Q: An arginine sits near the end of a helix in this site on a STAS domain-containing protein, alongside leucines, acidic residues and a short loop. What does an antibody Fv need to fit there?

The target sequence: MTAFELPAIIDLDAIDAIRDRLADALEEGSVTVSGAGVERVSTNGLLLLVSAAETARRNHFEFAIATPSAAMGAAIERLGLSAQFSGMMRQ

The starting Fv: VH: QVQLVQSGAEVKKPGASVKVSCKASGYTFTKYMIHWVRQAPGQGLEWMGYINPLNGGTKYAQNFQDRVTMTRDTSISTAYMELSRLRSDDTAVYYCARDGGRSVGGALDYWGQGTTVTVSS VL: DIVMSQSPSSLSASVGDRVTITCKSSQSLYDFLHDKNLLAWYQQKPGKSPKLLIYWASSRASGVPDRFSGSGSGTDFTLTISSLQPEDFATYYCQQSKYGWTFGQGTKLEIK

A model of the two together, with the target as the first chain:
């Protein structure tokens, strides 16, 4: 089980680093990320997290988002992605 | 060198079960998923499911969900596929194949030689 | 449910010809986590196991001759054989791995 925190701002500059960490971690096992500190997340950042969950499922691993921030929740709802995130959210 | 060697041909009656083995060598068995794919005579490839040898987790195609069981024995680097309540249209060649993981995008990079299962009365 | 459609279903060609096989998926195969498309191509000769040719839509597997190339993105993909050889007689399958594992129905290539 690998765990790490998402950065406060998930934009174009952050996405490549998060992608690399997630892809590497998901080869080895289940992954939990903390969303507690997230102040802003882009559409592509949310789609990256959905892709991580899909990858975990293919490998029979779990992907979870612990303590999602209010900003993250609002972005998910605004983009109509609530169904895609409901199974991975913890809190 | 990666190699997957399957058990020999089987002839079964309708209603019976068959268990096919797939012995892996040349790599760390628990690091790669094993998929099962079948091919009826003159037909295309049909995905049946996979097992993660590390934790024993499985996923089955919906058509096989209630009849297939995939298992493994990590001590001998061997995966198994068991299909129950056989019917004549289960006559096919059954392949195991290794999922090469992220480096190949979940593609099936090495295949066993196939096991012919014939179901007839 | 994802549908994978290949065309043509079969074709005949001469040694030296350029051959193109297409594969269409009912949904995009682009994977944000890997920034690539989750599509593979396999070759299967009669009586033999399939052999991986192309993965990530355009990457050649080890030992595959460079006359084989893959291209495309999203929903539309192409396998090209630039100069057909007698040993290329086979059936070719595309396969997606984003939403489960689904094979196309196959394309049978016959050499004149």
């Amino acid at each position: 089980m690998t765990a790490f925190e998402l950065p406060a701002i998930i934009d174009l500059d952050a996405i490549d680093a998060i992608r690399d960490r997630l892809a590497d971690a998901l080869e080895e096992g289940s992954v939990t990320v903390s969303g507690a500190g997230v102040e802003r997340v882009s559409t592509n950042g949310l789609l990256l997290l959905v892709s991580a969950a899909e990858t975990a499922r293919r490998n029979h691993f779990e992907f979870a988002i612990a303590t999602p921030s209010a900003a993250m929740g609002a972005a998910i709802e605004r983009l109509g992605l609530s169904a895609q995130f409901s199974g991975m959210m913890r809190q | 060198q990666v190699q997957l060697v399957q058990s020999g041909a089987e002839v079964k009656k309708p209603g019976a079960s068959v268990k096919v083995s797939c012995k892996a060598s040349g790599y760390t068995f628990t690091k790669y998923m094993i998929h099962w794919v079948r091919q009826a005579p003159g037909q295309g490839l049909e995905w049946m499911g996979y097992i993660n040898p590390l934790n024993g987790g499985t996923k089955y195609a919906q058509n096989f969900q209630d009849r297939v069981t995939m298992t493994r024995d990590t001590s001998i680097s061997t995966a198994y596929m068991e299909l129950s309540r056989l019917r004549s249209d289960d006559t096919a060649v059954y392949y195991c194949a290794r999922d090469g993981g992220r480096s190949v995008g979940g593609a099936l990079d090495y295949w066993g030689q196939g096991t012919t299962v014939t179901v007839s009365s | 449910d994802i549908v994978m459609s290949q065309s043509p279903s079969s074709l005949s060609a001469s040694v030296g010809d350029r051959v193109t096989i297409t594969c269409k998926s009912s949904q995009s195969l682009y994977d944000f986590l890997h920034d690539k498309n989750l599509l593979a191509w396999y070759q299967q000769k009669p009586g033999k196991s399939p052999k991986l040719l192309i993965y990530w839509a355009s990457s050649r597997a080890s030992g595959v001759p460079d006359r084989f190339s893959g291209s495309g993105s999203g929903t539309d993909f192409t396998l090209t054989i630039s100069s057909l050889q007698p040993e290329d007689f086979a059936t070719y399958y595309c396969q997606q791995s984003k939403y489960g594992w689904t094979f196309g129905q196959g394309t049978k290539l016959e050499i004149k």

A: Mutants give some clues, each compared with the parent sequence, meaning the best design so far. All structures and outcomes here come from computation, with nothing measured experimentally. H: and L: mark the antibody's heavy and light chains, and target residues have no prefix. Numbering is sequential along each chain.

Q: What does L:Tyr99Gly do? This CDR-L3 tyrosine has no stable contact with the target.

A: It gives a predicted gain and is carried forward. Glycine makes no lasting contact either, and L:Leu33 loses a backbone hydrogen bond to Arg19, so the contacts don't explain the gain.

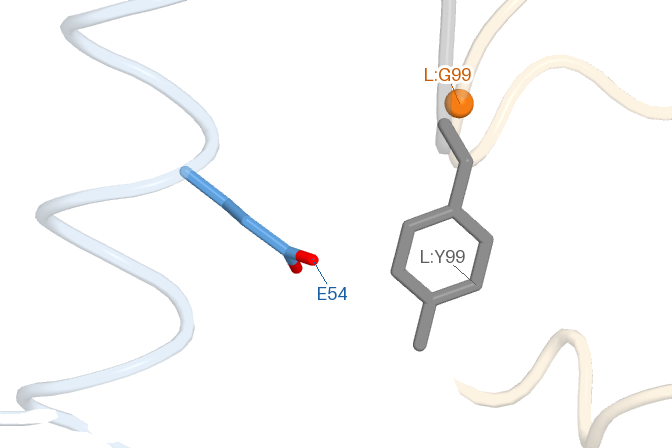
L:Tyr99Gly near Glu54, with the old side chain gray, the new residue orange and target residues blue. Each close-up shows one of several predicted models, with close polar atoms joined by dashes; only those that persist from model to model count as bonds in the text.

Q: H:Arg102, in CDR-H3, lies against Ala23 and Glu27 and forms a salt bridge with Asp24. How does H:Arg102Asn fare?

A: It underperforms in silico. Asparagine only grazes Thr55, Arg58 and Asn59, and CDR-H2 loses hydrogen bonds, although other contacts appear. A short, neutral side chain probably serves this acidic patch poorly.

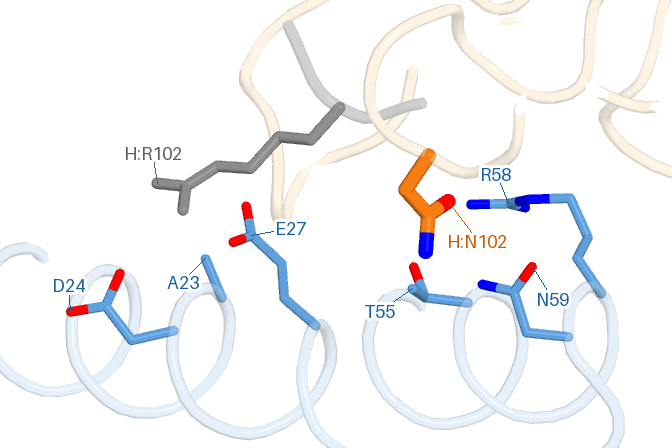
H:Arg102Asn with Ala23, Asp24, Glu27, Thr55, Arg58 and Asn59.

Q: And H:Asn52Tyr, where the CDR-H2 asparagine hydrogen-bonds to the Asn59 backbone?

A: Predicted binding is reduced. Tyrosine rests against Asn59 and His60, but that packing apparently cannot replace the hydrogen bond.

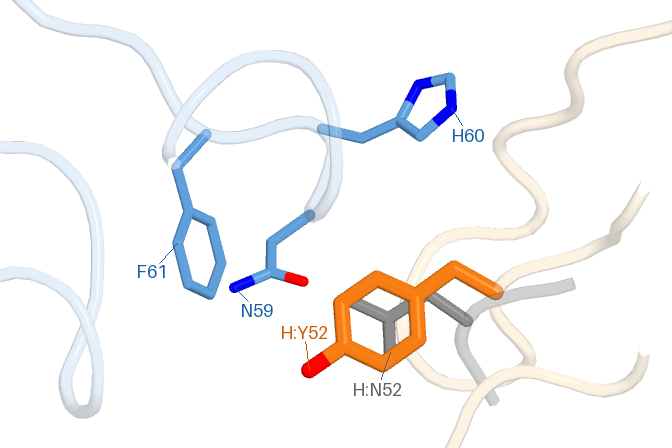
H:Asn52Tyr beside Asn59, His60 and Phe61.

Q: L:Leu33, in CDR-L1, nestles among Leu22, Ala23, Leu48, Ser51, Ala52 and Thr55, its backbone hydrogen-bonded to Ser51. What about L:Leu33Tyr?

A: Predicted binding is about unchanged, so leucine stays. Tyrosine trades Leu48 for Leu26 and loses the hydrogen bond, while H:Arg102 loses its salt bridge. The pocket seems to accommodate a ring without net benefit.

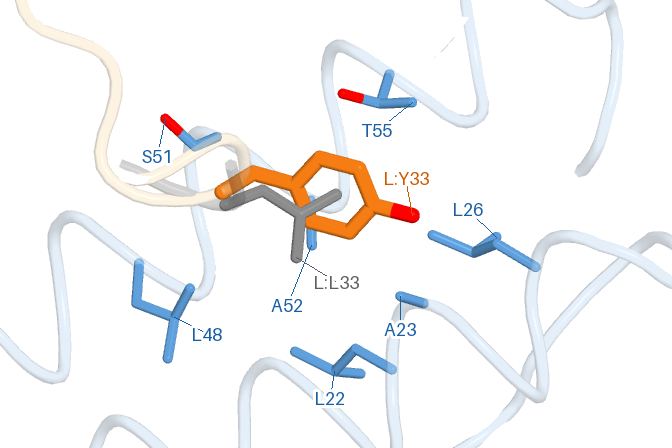
L:Leu33Tyr among Leu22, Ala23, Leu26, Leu48, Ser51, Ala52 and Thr55.

Q: H:Gly57, in CDR-H2, just brushes His60. What happens with H:Gly57Tyr?

A: There is a large predicted loss. The mutant cannot be placed reliably on the target, so its contacts are unknown. The loop may need glycine's small size or flexibility.

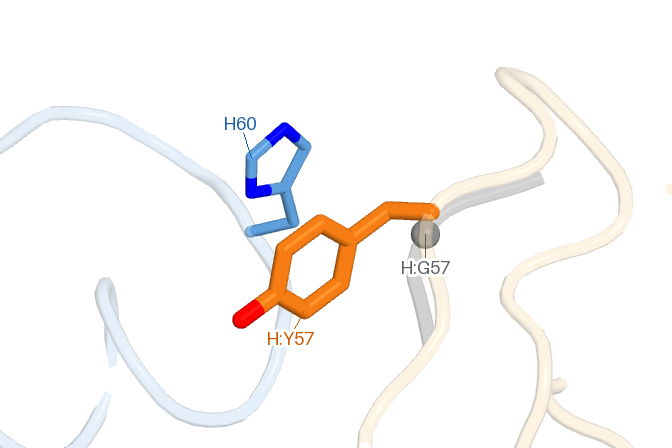
H:Gly57Tyr with His60.

Q: What of H:Met33Leu in CDR-H1, where methionine lightly touches Arg58 and Asn59?

A: It is computed to be neutral and is not kept. Leucine packs against Asn59, and contacts gained and lost elsewhere may cancel out.

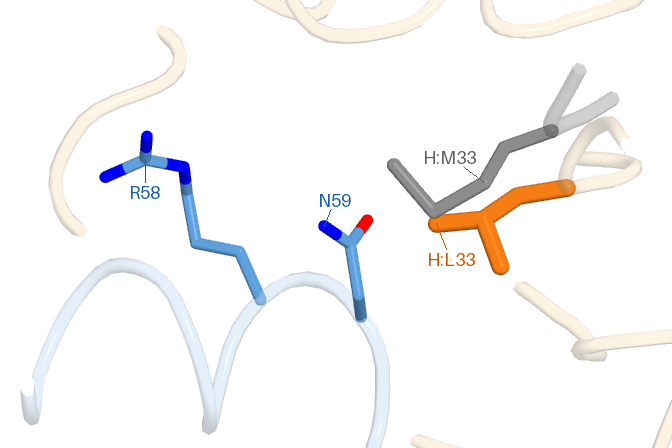
H:Met33Leu beside Arg58 and Asn59.

Q: H:Gly106, in CDR-H3, has no persistent target contact. How does H:Gly106Leu compare?

A: It outperforms the parent sequence by a wide margin in silico and replaces it. Leucine only skims Arg58, but H:Met33 now packs against Asn59 and H:Arg102 gains a backbone hydrogen bond to Glu27, while L:Leu33 leaves Leu48. The benefit may be indirect, with leucine steadying the loop and its neighbors.

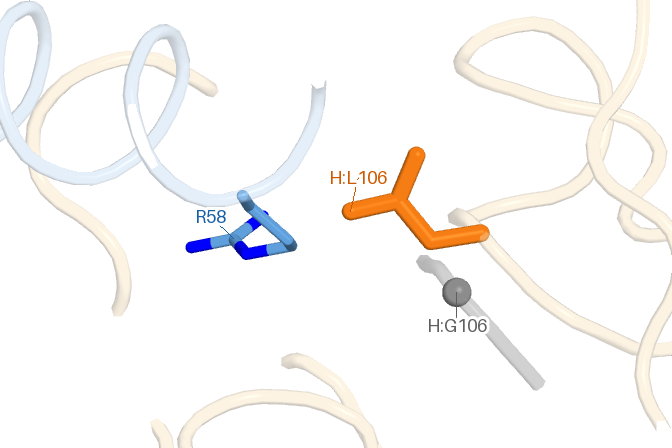
H:Gly106Leu near Arg58.

Q: And L:Ser97Asn, at a CDR-L3 serine in marginal contact with Arg58?

A: The prediction is essentially level, and serine stays. The mutant forms a backbone hydrogen bond with Arg58, without evident advantage.

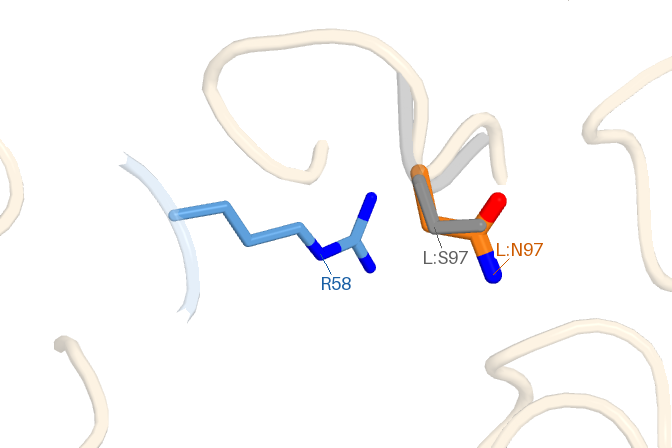
L:Ser97Asn near Arg58.

Q: What about H:Arg102Lys/L:Gly100Asp? The arginine engages Ala23, Asp24 and Glu27, while the CDR-L3 glycine has no regular target partner.

A: The pair is computed to be favorable, and both mutations join the parent sequence. Lysine keeps the Asp24 salt bridge and Glu27 hydrogen bond and adds packing against Asp24. The aspartate makes no stable contact, but nearby L:Ser97 and L:Gly99 gain backbone hydrogen bonds to Arg58, which H:Tyr50 stops packing against. A closer fit at the acidic patch or a reshaped CDR-L3 could be responsible, so neither mutation can be credited alone.

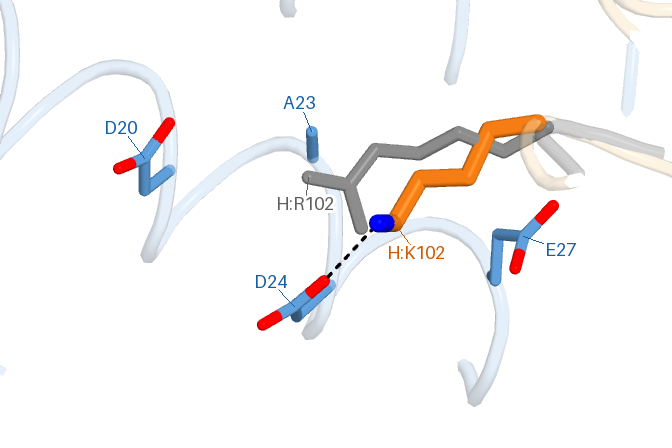
H:Arg102Lys with Asp20, Ala23, Asp24 and Glu27.

Q: L:Asp35, in CDR-L1, leans on Arg19. What does L:Asp35Glu do?

A: Predicted binding is sharply reduced. Glutamate forms a salt bridge with Arg19 but also approaches the negatively charged Asp16. L:Phe32 loses Asn44, and L:Leu33 loses Ala52 and its Ser51 hydrogen bond. Repulsion and a disturbed loop plausibly outweigh the new bridge.

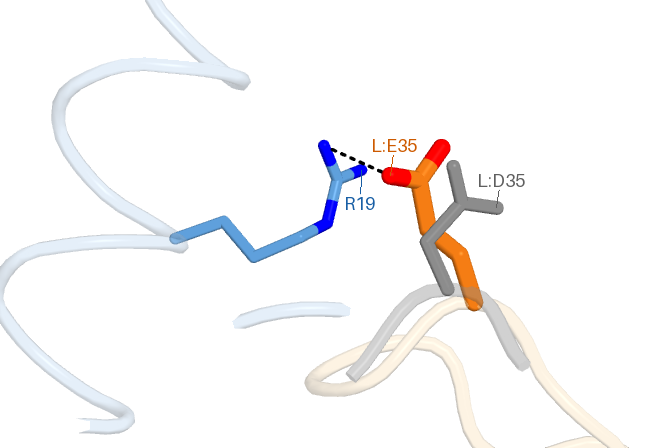
L:Asp35Glu beside Arg19.

Q: And H:Leu54Val, where the CDR-H2 leucine sits against Phe61?

A: It is neutral in silico and is not adopted. Valine also reaches Phe61, so a smaller hydrophobic group seems sufficient.

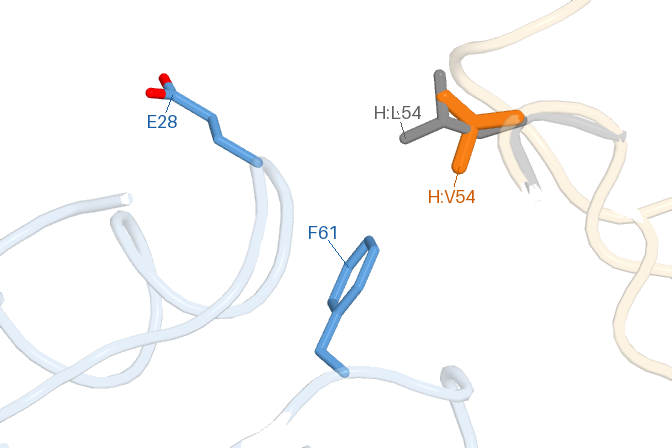
H:Leu54Val with Glu28 and Phe61.

Q: H:Met33 now rests on Asn59. How does H:Met33Ser fare?

A: There is no clear predicted change, and methionine stays. Serine gives up the contact, suggesting that it contributes little.

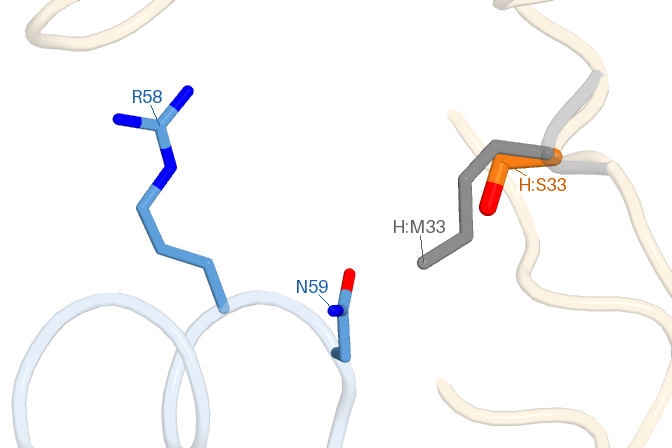
H:Met33Ser near Arg58 and Asn59.

Q: What about L:Leu33Val? The leucine currently touches Leu22, Ala23, Ser51, Ala52 and Thr55.

A: This mutant is a poorer predicted binder. Valine keeps the Ser51 hydrogen bond but misses Leu22 and Thr55, and L:Gly99 loses its bond to Arg58. An altered fit in the pocket may be felt across the interface.

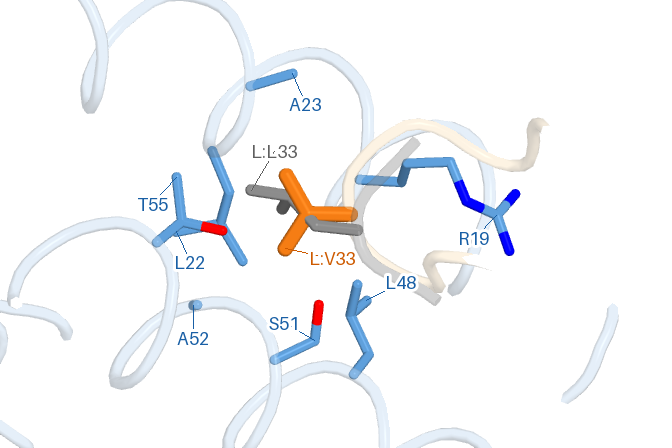
L:Leu33Val among Leu22, Ala23, Ser51, Ala52 and Thr55.

Q: And L:Leu33Met, replacing that leucine in the same pocket?

A: It is computed to be strongly unfavorable. Methionine keeps all of leucine's partners, though L:Gly99 again loses its Arg58 bond. The contacts don't account for so large a loss, but methionine's shape or flexibility might.

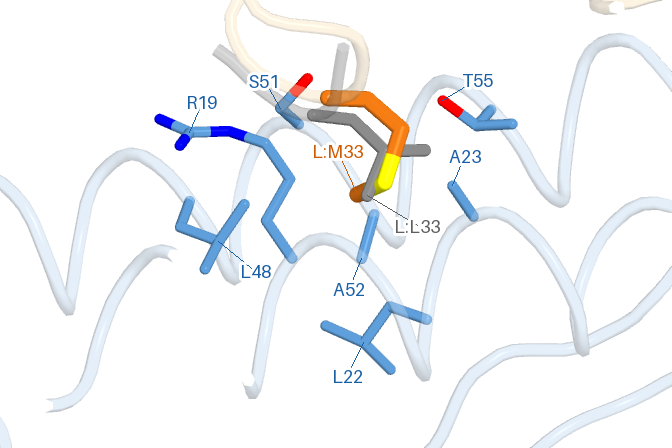
L:Leu33Met among Leu22, Ala23, Ser51, Ala52 and Thr55.

Q: H:Thr58, in CDR-H2, makes a backbone hydrogen bond to His60. What follows from H:Thr58Leu?

A: Predicted binding holds steady, and threonine stays. The bond persists, presumably because it does not rely on the side chain.

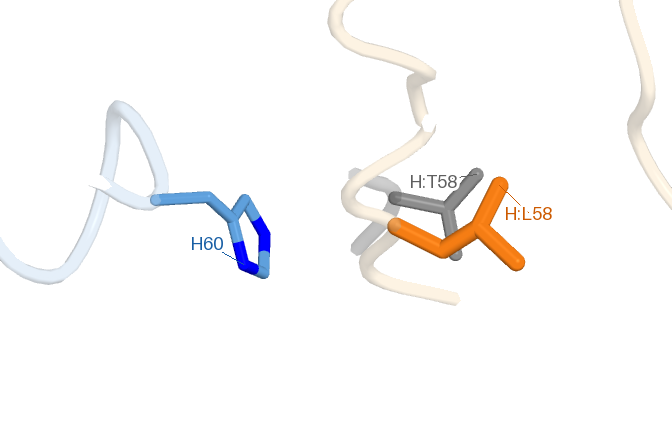
H:Thr58Leu beside His60.

Q: How about L:Phe32Met? This CDR-L1 phenylalanine covers Asn44 and Leu47, with a backbone hydrogen bond to Arg19.

A: It roughly ties in silico and is not kept. Methionine preserves those contacts and adds Leu48 and Ser51, so touching more residues need not improve a design.

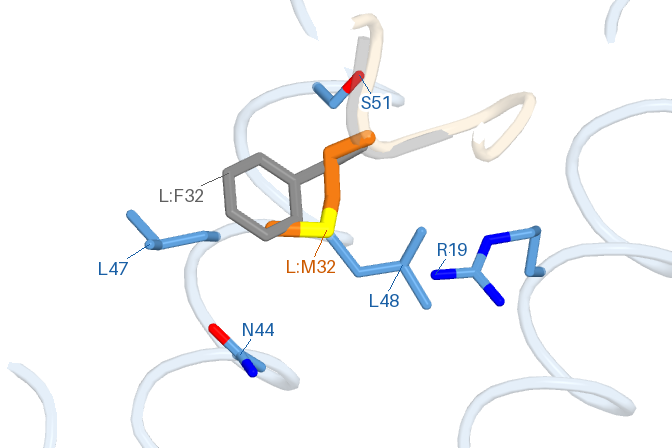
L:Phe32Met with Arg19, Asn44, Leu47, Leu48 and Ser51.

Q: What does H:Ile34Leu/H:Asn55Gly do? The CDR-H1 isoleucine has no stable target contact, while the CDR-H2 asparagine hydrogen-bonds to the backbone of Asn59 and His60.

A: It brings a predicted loss. Neither new residue holds onto the target, H:Met33 leaves Asn59, and L:Gly99 loses its Arg58 bond. Removing the asparagine's hydrogen bonds is a plausible cause, but the two mutations cannot be separated.

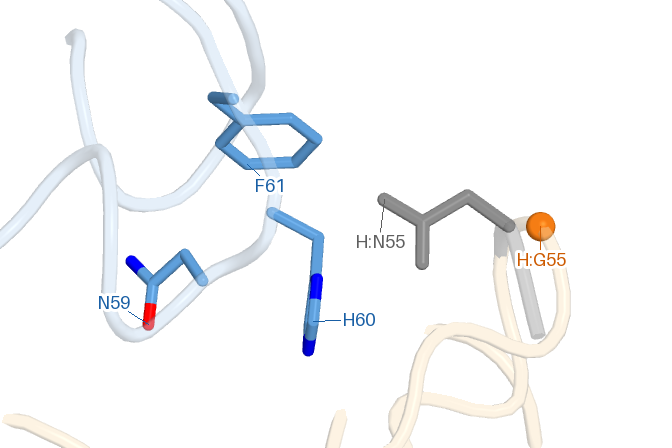
H:Asn55Gly near Asn59, His60 and Phe61.

Q: Which design comes out best overall?

A: The one carrying H:Arg102Lys/H:Gly106Leu/L:Tyr99Gly/L:Gly100Asp. It is a far better predicted binder than the starting Fv, with a confidently modelled interface.

Its sequence: VH: QVQLVQSGAEVKKPGASVKVSCKASGYTFTKYMIHWVRQAPGQGLEWMGYINPLNGGTKYAQNFQDRVTMTRDTSISTAYMELSRLRSDDTAVYYCARDGGKSVGLALDYWGQGTTVTVSS VL: DIVMSQSPSSLSASVGDRVTITCKSSQSLYDFLHDKNLLAWYQQKPGKSPKLLIYWASSRASGVPDRFSGSGSGTDFTLTISSLQPEDFATYYCQQSKGDWTFGQGTKLEIK

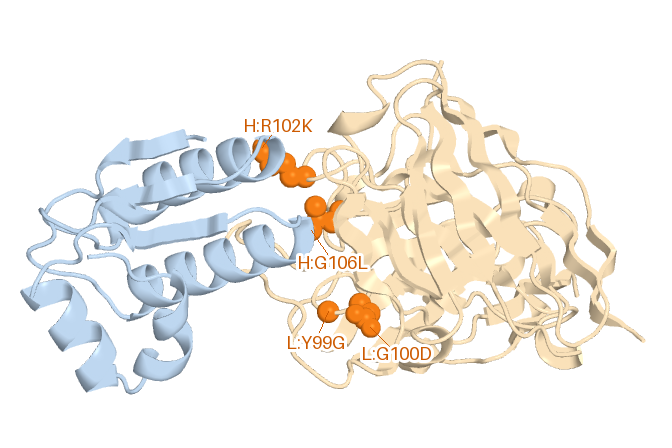
The whole final complex, with the target pale blue, the binder pale orange and side chains that differ from the start as orange spheres.

Q: So what does this target want from a binder?

A: The predictions favor leucine at L:33, between the helices bearing Leu22 and Ser51, with tyrosine tolerated. They favor a long, positive side chain at H:102 facing Asp24, and asparagine at H:52, probably also H:55, to hydrogen-bond to the backbone around Asn59. In the best model, Arg58 is held by the CDR-L3 backbone, L:Trp101 and H:Tyr50. Residues with little direct contact matter too, notably leucine at H:106 and glycine at L:99.

There is latitude at H:33 and H:58, and the alternative hydrophobic residues tried at H:54 and L:32 are tolerated. The predictions argue against valine or methionine at L:33, tyrosine at H:52 or H:57, asparagine at H:102, and a longer acidic side chain at L:35 that approaches Asp16.